A minibinder for an Azospirillum helix-hairpin-helix protein

The surface we are looking at is a short helix, the loop after it and the start of the next helix, on a helix-hairpin-helix domain-containing protein from Azospirillum. It offers a binder hydrophobic side chains, exposed backbone and charges at one edge. All the structures and binding effects here are computed, not measured.

Here is the target: MRCEGTMNRTLKVDLNRASKEQLLSIPGIGEEQAAAIIDYRKTHGRFRRVEEIALATTLPGVTVDDLLDRVEV

And here is our starting design, an 83-residue minibinder: SAEAAEAMISARLSEIREAVQRGPESQIDRLERELEGIIGFLKYLEANGVISKSSSAYRLMLNQAKLLLLIVRRRKRELAAAQ

The two are predicted to dock like this:
């Protein structure tokens, strides 16, 4: 059908579409942080930038480098 | 003490986070300066042995401050562009 290539080998978690289970796969994101991310979507509509994760949860374990490598909006 | 400094910085970061969520345009320069100051103070405490760089509290507070600073600096650029 279509070549799904190397794009599928770099799994980035979409903060706006990810399930709770997908969010839990992010290093530094536990149950509390995943719930806060989902709540942020409900109250703010969507993440516009990955660094807004700092608004969704207190003391996030995700660094800037981790955001660029593992997370998208 | 390290515990007292951590408590003060944590409380200040929480206040800044809430202020950033409210989005007060009139305070954006102040919030930027406060975040820069917190980052500098954390590094000062680490350099002087007051807090360990391997401490989870140090790493988490530094990460929070850096991420909030990115948000604040973007908002500053957006406000400047709106003029």
């Amino acid at each position: 059908m279509r070549c799904e290539g190397t794009m599928n080998r770099t799994l980035k978690v979409d903060l706006n579409r990810a399930s709770k289970e997908q969010l839990l796969s992010i290093p530094g994101i536990g149950e509390e942080q995943a719930a806060a991310i989902i709540d942020y979507r409900k109250t703010h509509g969507r993440f516009r930038r990955v660094e807004e994760i700092a608004l969704a949860t207190t003391l996030p374990g995700v660094t800037v480098d981790d955001l660029l490598d593992r997370v998208e909006v | 003490s390290a515990e007292a400094a951590e408590a003060m910085i944590s409380a200040r970061l929480s206040e800044i986070r809430e202020a950033v969520q409210r989005g007060p345009e009139s305070q954006i320069d102040r919030l930027e300066r406060e975040l820069e100051g917190i980052i500098g103070f954390l590094k000062y405490l680490e350099a002087n042995g007051v807090i360990s760089k391997s401490s989870s509290a140090y790493r988490l507070m530094l990460n929070q401050a850096k991420l909030l600073l990115l948000i604040v600096r973007r908002r500053k650029r957006e406000l400047a562009a709106a003029q």

The binder's first helix sets Arg17, Val20 and Gln21 against target Leu55. Its third helix runs from target Leu59, in the loop, past Ala54 to Glu51 and Arg49. Each variant is made from the best design so far and compared with it.

We begin with I71A, at a binder isoleucine that rests on target Glu51 and Leu55. The substitution is predicted to reduce affinity sharply. No reliable complex emerges, perhaps because alanine is too small to fill that space.

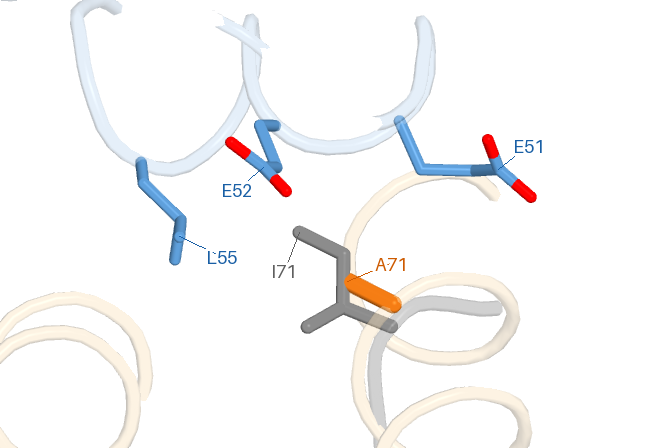
I71A is shown with the old side chain in gray, the new one in orange, and target Glu51, Glu52 and Leu55 in blue. The close-ups each come from a single predicted structure, whose polar contacts are dashed; the text counts only contacts that most of the models share.

L70R replaces a leucine lying against target Glu51. Introduced into this binder, it is a large predicted setback. Arginine beside glutamate sounds attractive, but the binder's placement becomes uncertain, leaving no contacts to explain the result.

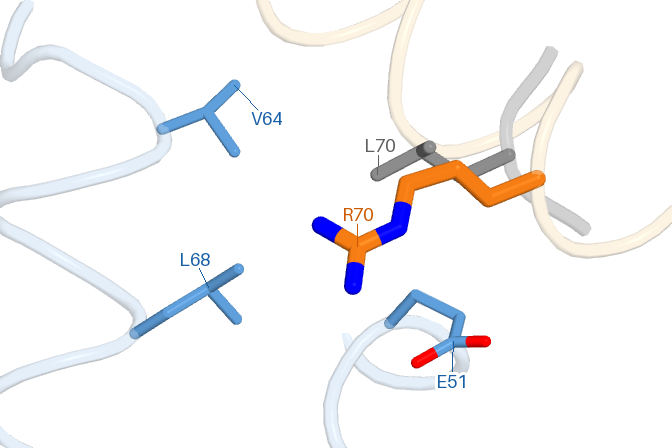
L70R is shown with target Glu51, Val64 and Leu68.

L67Q changes a leucine that touches target Glu51, Ala54 and Val64. We expect this variant to bind far more weakly than the best design so far. It has no dependable docking, plausibly because a polar amide suits this largely hydrophobic spot poorly.

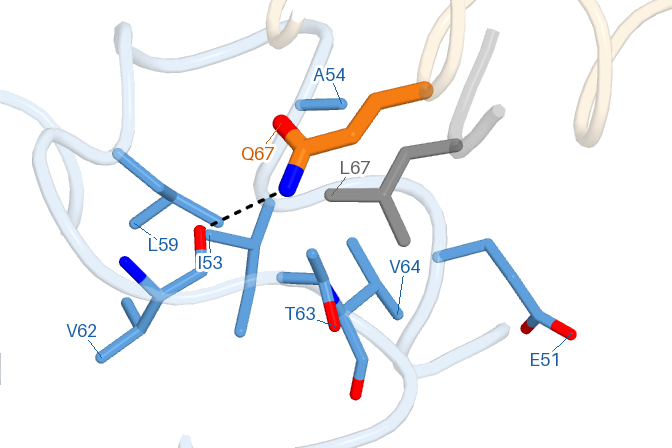
L67Q appears among target residues including Glu51, Ala54, Leu59 and Val64.

R17I removes an arginine that leans on target Leu55 and hydrogen-bonds to the backbone of Ala54 and Leu55. On this prediction, the swap would make binding weaker. The new arrangement is uncertain, but an isoleucine side chain cannot supply those bonds.

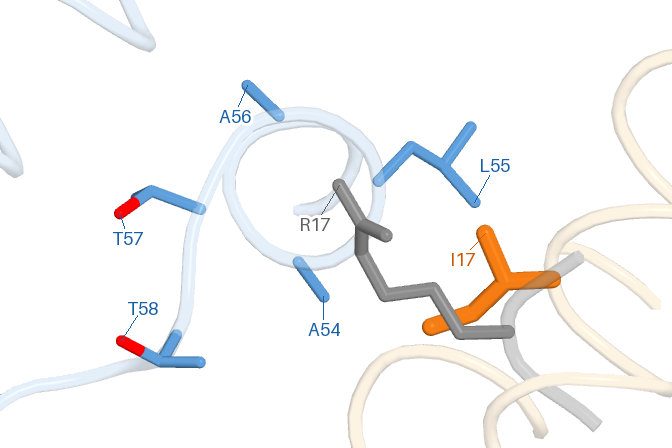
R17I is drawn beside the target stretch from Ala54 to Thr58.

R17K exchanges that same backbone-bonding arginine for another positive residue. As a result, computed affinity decreases. Lysine still touches target Leu55 but makes neither hydrogen bond, although binder Asn63 gains one to the backbone of target Val62. Charge alone apparently cannot replace arginine's several hydrogen-bond donors.

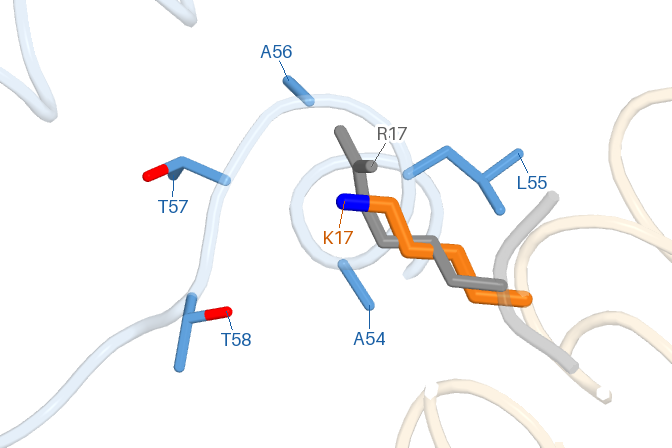
R17K is drawn with target Ala54 through Thr58.

R74E reverses the charge of an arginine that forms a salt bridge with target Glu51 and lies against the like-charged Arg49. The variant is predicted to be strongly affinity-lowering. No trustworthy complex results, and repulsion from Glu51 may outweigh any attraction to Arg49.

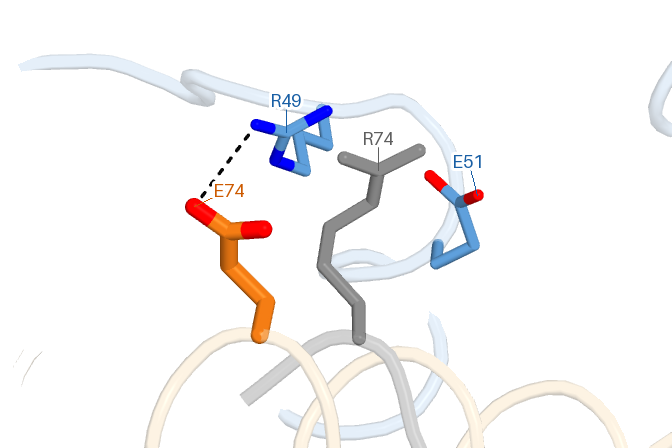
R74E is shown with target Arg49 and Glu51.

I71R puts a long, charged side chain where isoleucine meets target Glu51 and Leu55. The substitution greatly reduces modelled affinity. The binder's position is unclear, but covering a leucine probably calls for something compact and nonpolar.

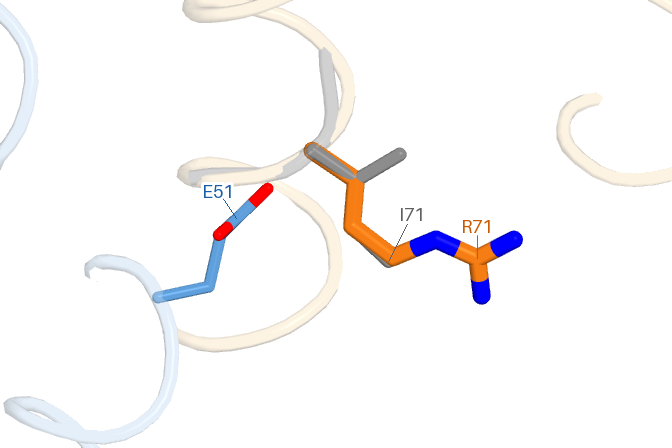
I71R appears near target Glu51, with the old binder laid onto the new pose.

N63Y replaces a binder asparagine that touches target Thr63. In this binder, it is a major setback for predicted binding. There is no convincing fit, possibly because the ring is too bulky to sit along the target's loop.

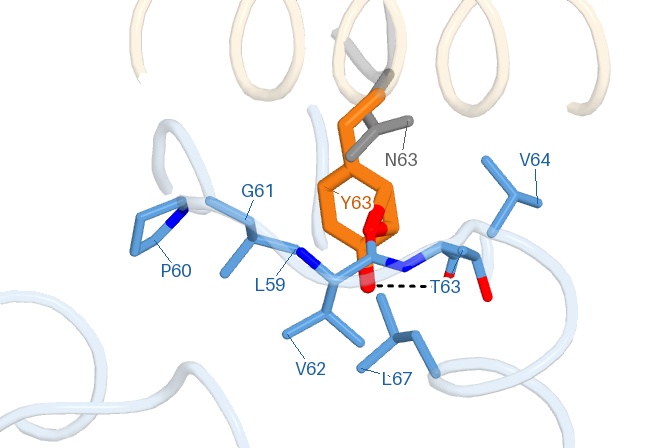
N63Y is shown with target residues including Leu59 through Val64.

I71N places a small amide at the isoleucine's contact with target Glu51 and Leu55. This variant is expected to bind much more weakly than the best design so far. Its docking is unresolved, as with alanine and arginine, which again suggests a need for hydrophobic bulk.

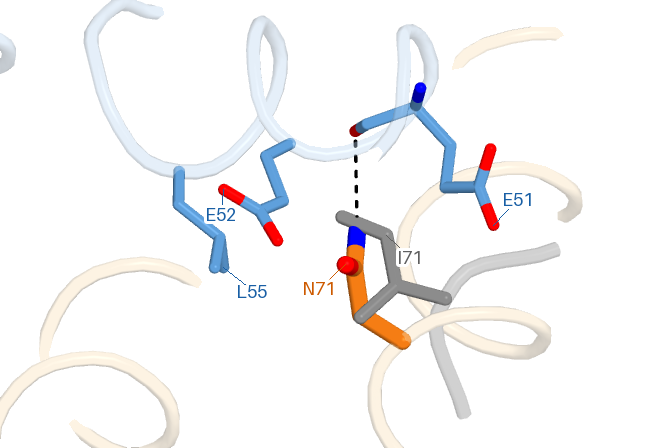
I71N is drawn with target Glu51, Glu52 and Leu55.

L68H alters the binder leucine that sits on target Ala54. On this prediction, binding would be far weaker. The complex cannot be placed reliably, and a polar ring may be a poor partner for alanine's methyl group.

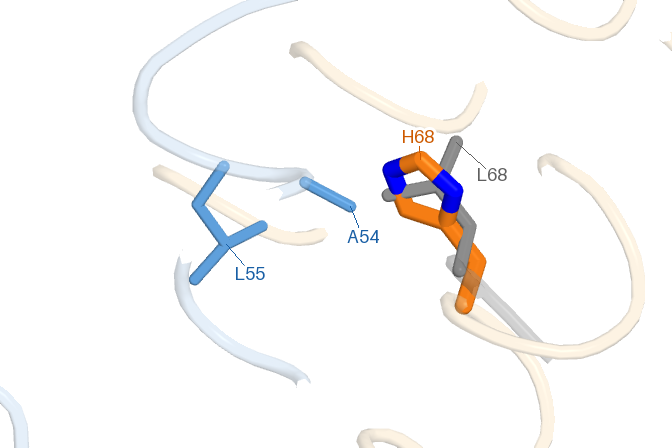
L68H appears beside target Ala54 and Leu55.

L60S shrinks a leucine that rests against target Leu59. As a result, predicted affinity increases. Serine hydrogen-bonds to the backbone of Leu59, and binder Asn63 gains bonds to the backbone of target Pro60 and Val62. The smaller residue probably lets the loop settle against the helix, and we carry it forward.

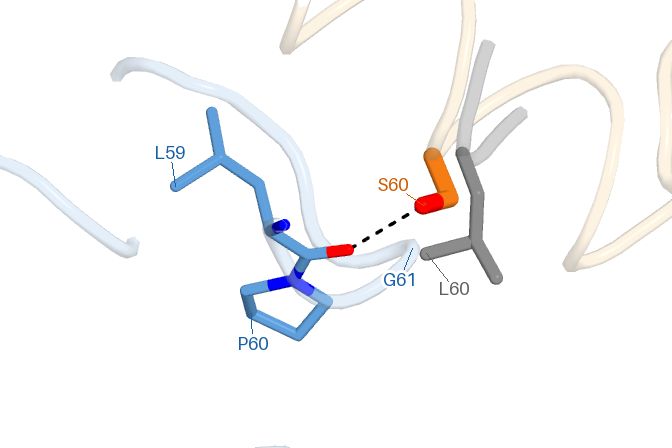
L60S is shown with target Leu59, Pro60 and Gly61.

L68F enlarges a binder leucine that now touches both Ala54 and Leu55 on the target. The variant is computed to be affinity-lowering. Phenylalanine keeps both partners, but binder Gln21 loses its packing against target Leu55, as does binder Asn63 against target Leu59. The ring may nudge the surfaces apart.

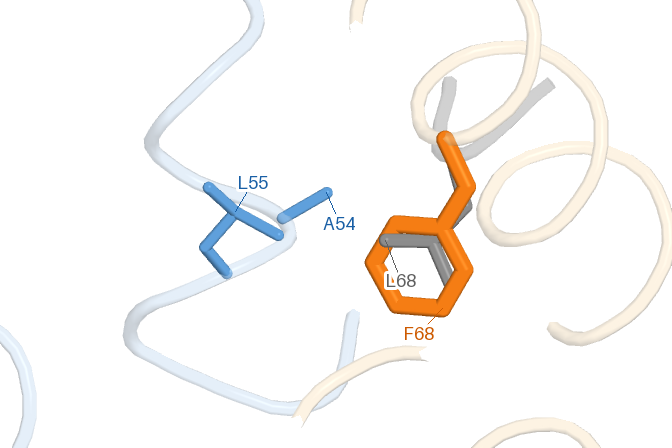
L68F is drawn with target Ala54 and Leu55.

S56E lengthens a serine that only grazes target Gly61. The substitution enhances predicted affinity. Glutamate makes a hydrogen bond to the glycine's backbone, presumably through its longer reach. Glu56 joins Ser60 in the best design so far.

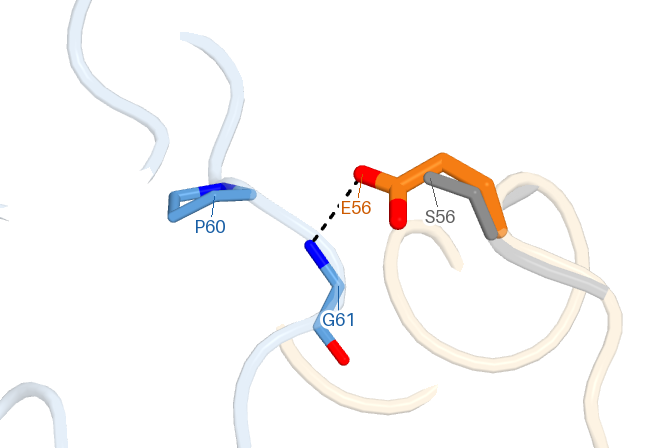
S56E appears beside target Pro60 and Gly61.

E56L trades that glutamate, bonded to target Gly61, for leucine. Introduced here, it is a setback for modelled binding. Leucine merely brushes the glycine, suggesting that length without a polar tip is not enough.

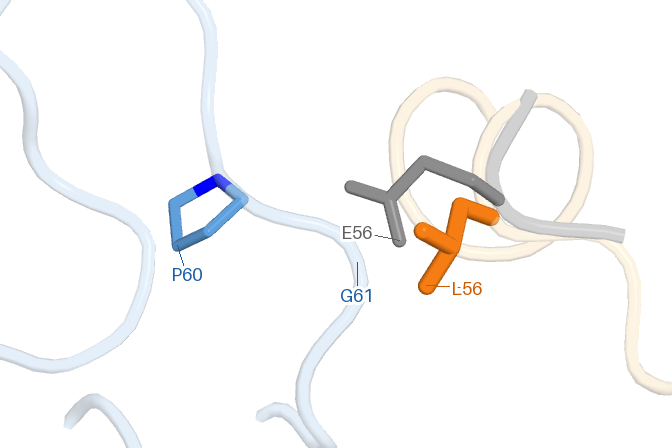
E56L is shown with target Pro60 and Gly61.

I71H replaces the isoleucine, which in this design contacts target Glu51, Glu52 and Leu55. We expect weaker binding than with the best design so far. Histidine keeps Glu52 and Leu55 but loses Glu51. Binder Arg74 gains packing against Glu51, and binder Glu78 forms a salt bridge with target Arg49, yet these apparently do not make up for isoleucine's fit.

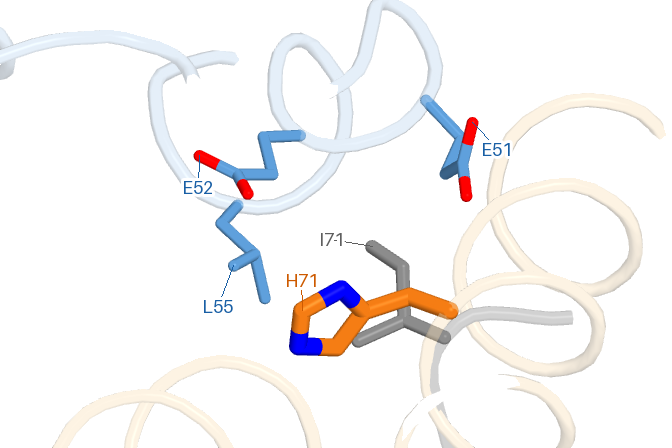
I71H is drawn with target Glu51, Glu52 and Leu55.

L68Q puts an amide in place of the binder leucine on target Ala54. On this prediction, it would weaken binding. Glutamine hardly reaches Ala54, and binder Gln21 loses its packing against target Leu55. Taken with histidine and phenylalanine, this suggests that leucine's shape and nonpolar character both matter.

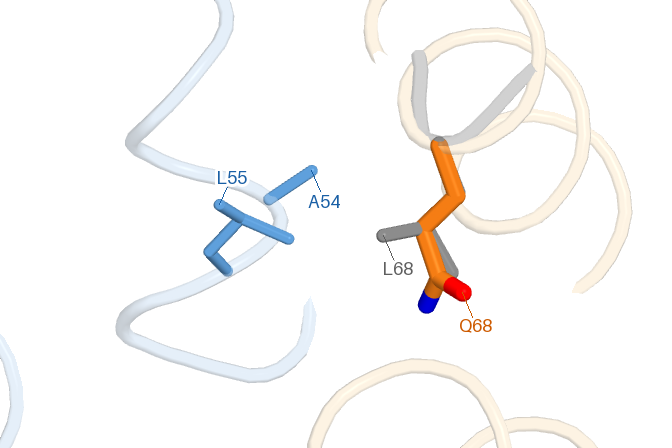
L68Q appears with target Ala54 and Leu55.

S60T adds a methyl group to the serine bonded to the backbone of target Leu59. As a result, computed affinity falls steeply. Threonine only skims target Thr58 through Gly61, without that bond. Binder Glu56 loses its bond to target Gly61, and binder Arg17 loses a backbone bond to target Ala56 and contact with Thr57. Like the original leucine, threonine may be too large for a close approach, with its branch right beside the helix backbone.

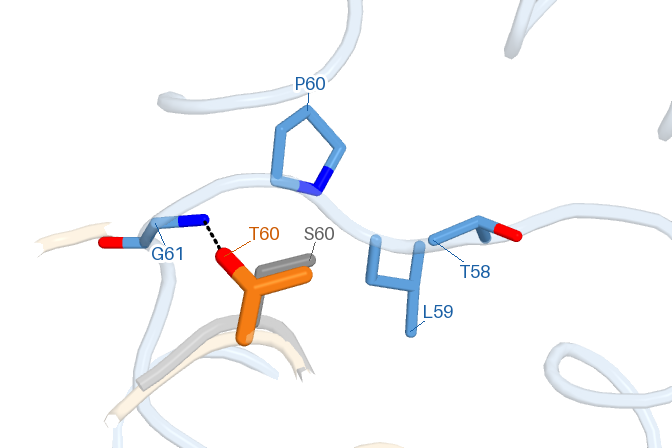
S60T is shown with target Thr58, Leu59, Pro60 and Gly61.

Q21R changes a glutamine that touches target Leu55 and hydrogen-bonds to its backbone. The variant is predicted to be affinity-enhancing. Arginine preserves both interactions and also reaches target Tyr40 and His44, so it likely helps by widening the interface. We keep it.

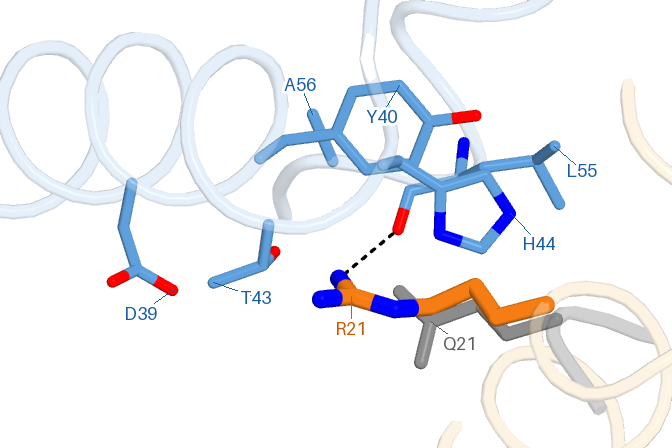
Q21R is drawn with target residues including Tyr40, His44 and Leu55.

R21V shortens that arginine spanning target Tyr40, His44 and Leu55. The substitution reduces predicted affinity by a wide margin. Valine still touches His44 and Leu55 but gives up Tyr40 and the backbone bond, which probably explains much of the drop. Binder Arg17 also loses contact with target Thr57, while binder Gln64 shifts its packing from target Thr58 to Ala54.

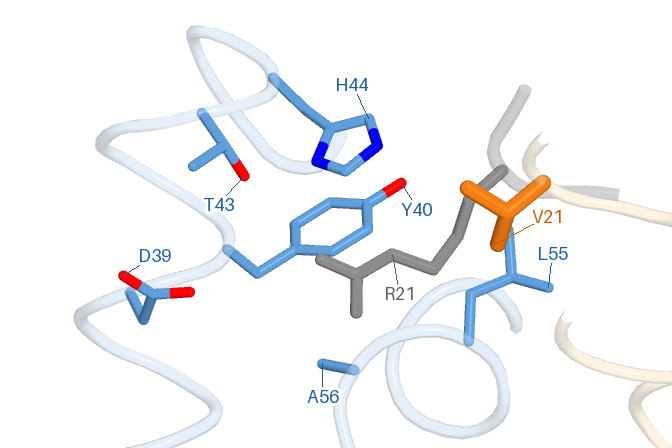
R21V appears with target residues including Tyr40, His44 and Leu55.

The best design overall therefore carries Q21R/S56E/L60S. It is predicted to bind far better than the start, and its interface is modelled with confidence.

Here is its sequence: SAEAAEAMISARLSEIREAVRRGPESQIDRLERELEGIIGFLKYLEANGVISKSSEAYRSMLNQAKLLLLIVRRRKRELAAAQ

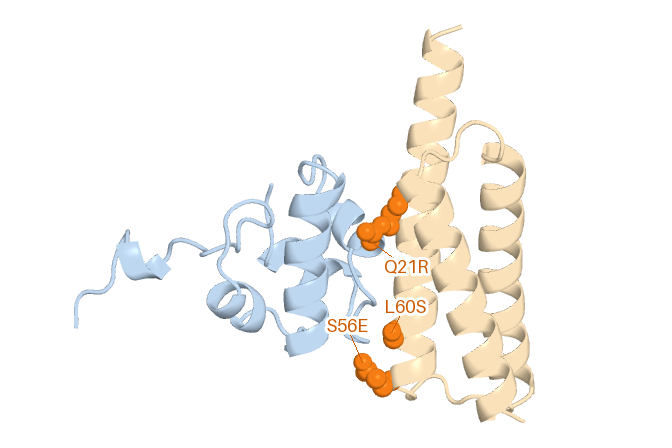
The whole final complex shows the target in pale blue, the binder in pale orange, and the side chains that differ from the start as orange spheres.

So what does this target want from a binder? At the centre, the predictions favor aliphatic side chains: binder Leu67, Leu68, Leu70 and Ile71, together covering target Glu51, Ala54, Leu55 and Val64. Along the target's loop, they favor polar groups that bond to backbone, with a small serine at binder position 60, glutamate at 56 and asparagine at 63. Binder Arg59 and Gln64 also bond there, and Val20 touches target Leu55, though no variant tests these three.

On the binder's first helix, the predictions favor arginines at 17 and 21, which combine reach with backbone hydrogen bonds. They also prefer arginine to glutamate at 74, although its salt bridge is absent from the final model. They argue against shrinking binder Ile71, putting polar, charged or aromatic residues in the aliphatic centre, adding bulk at 60 or 63, and stripping the hydrogen-bonding groups from 17, 21 or 56.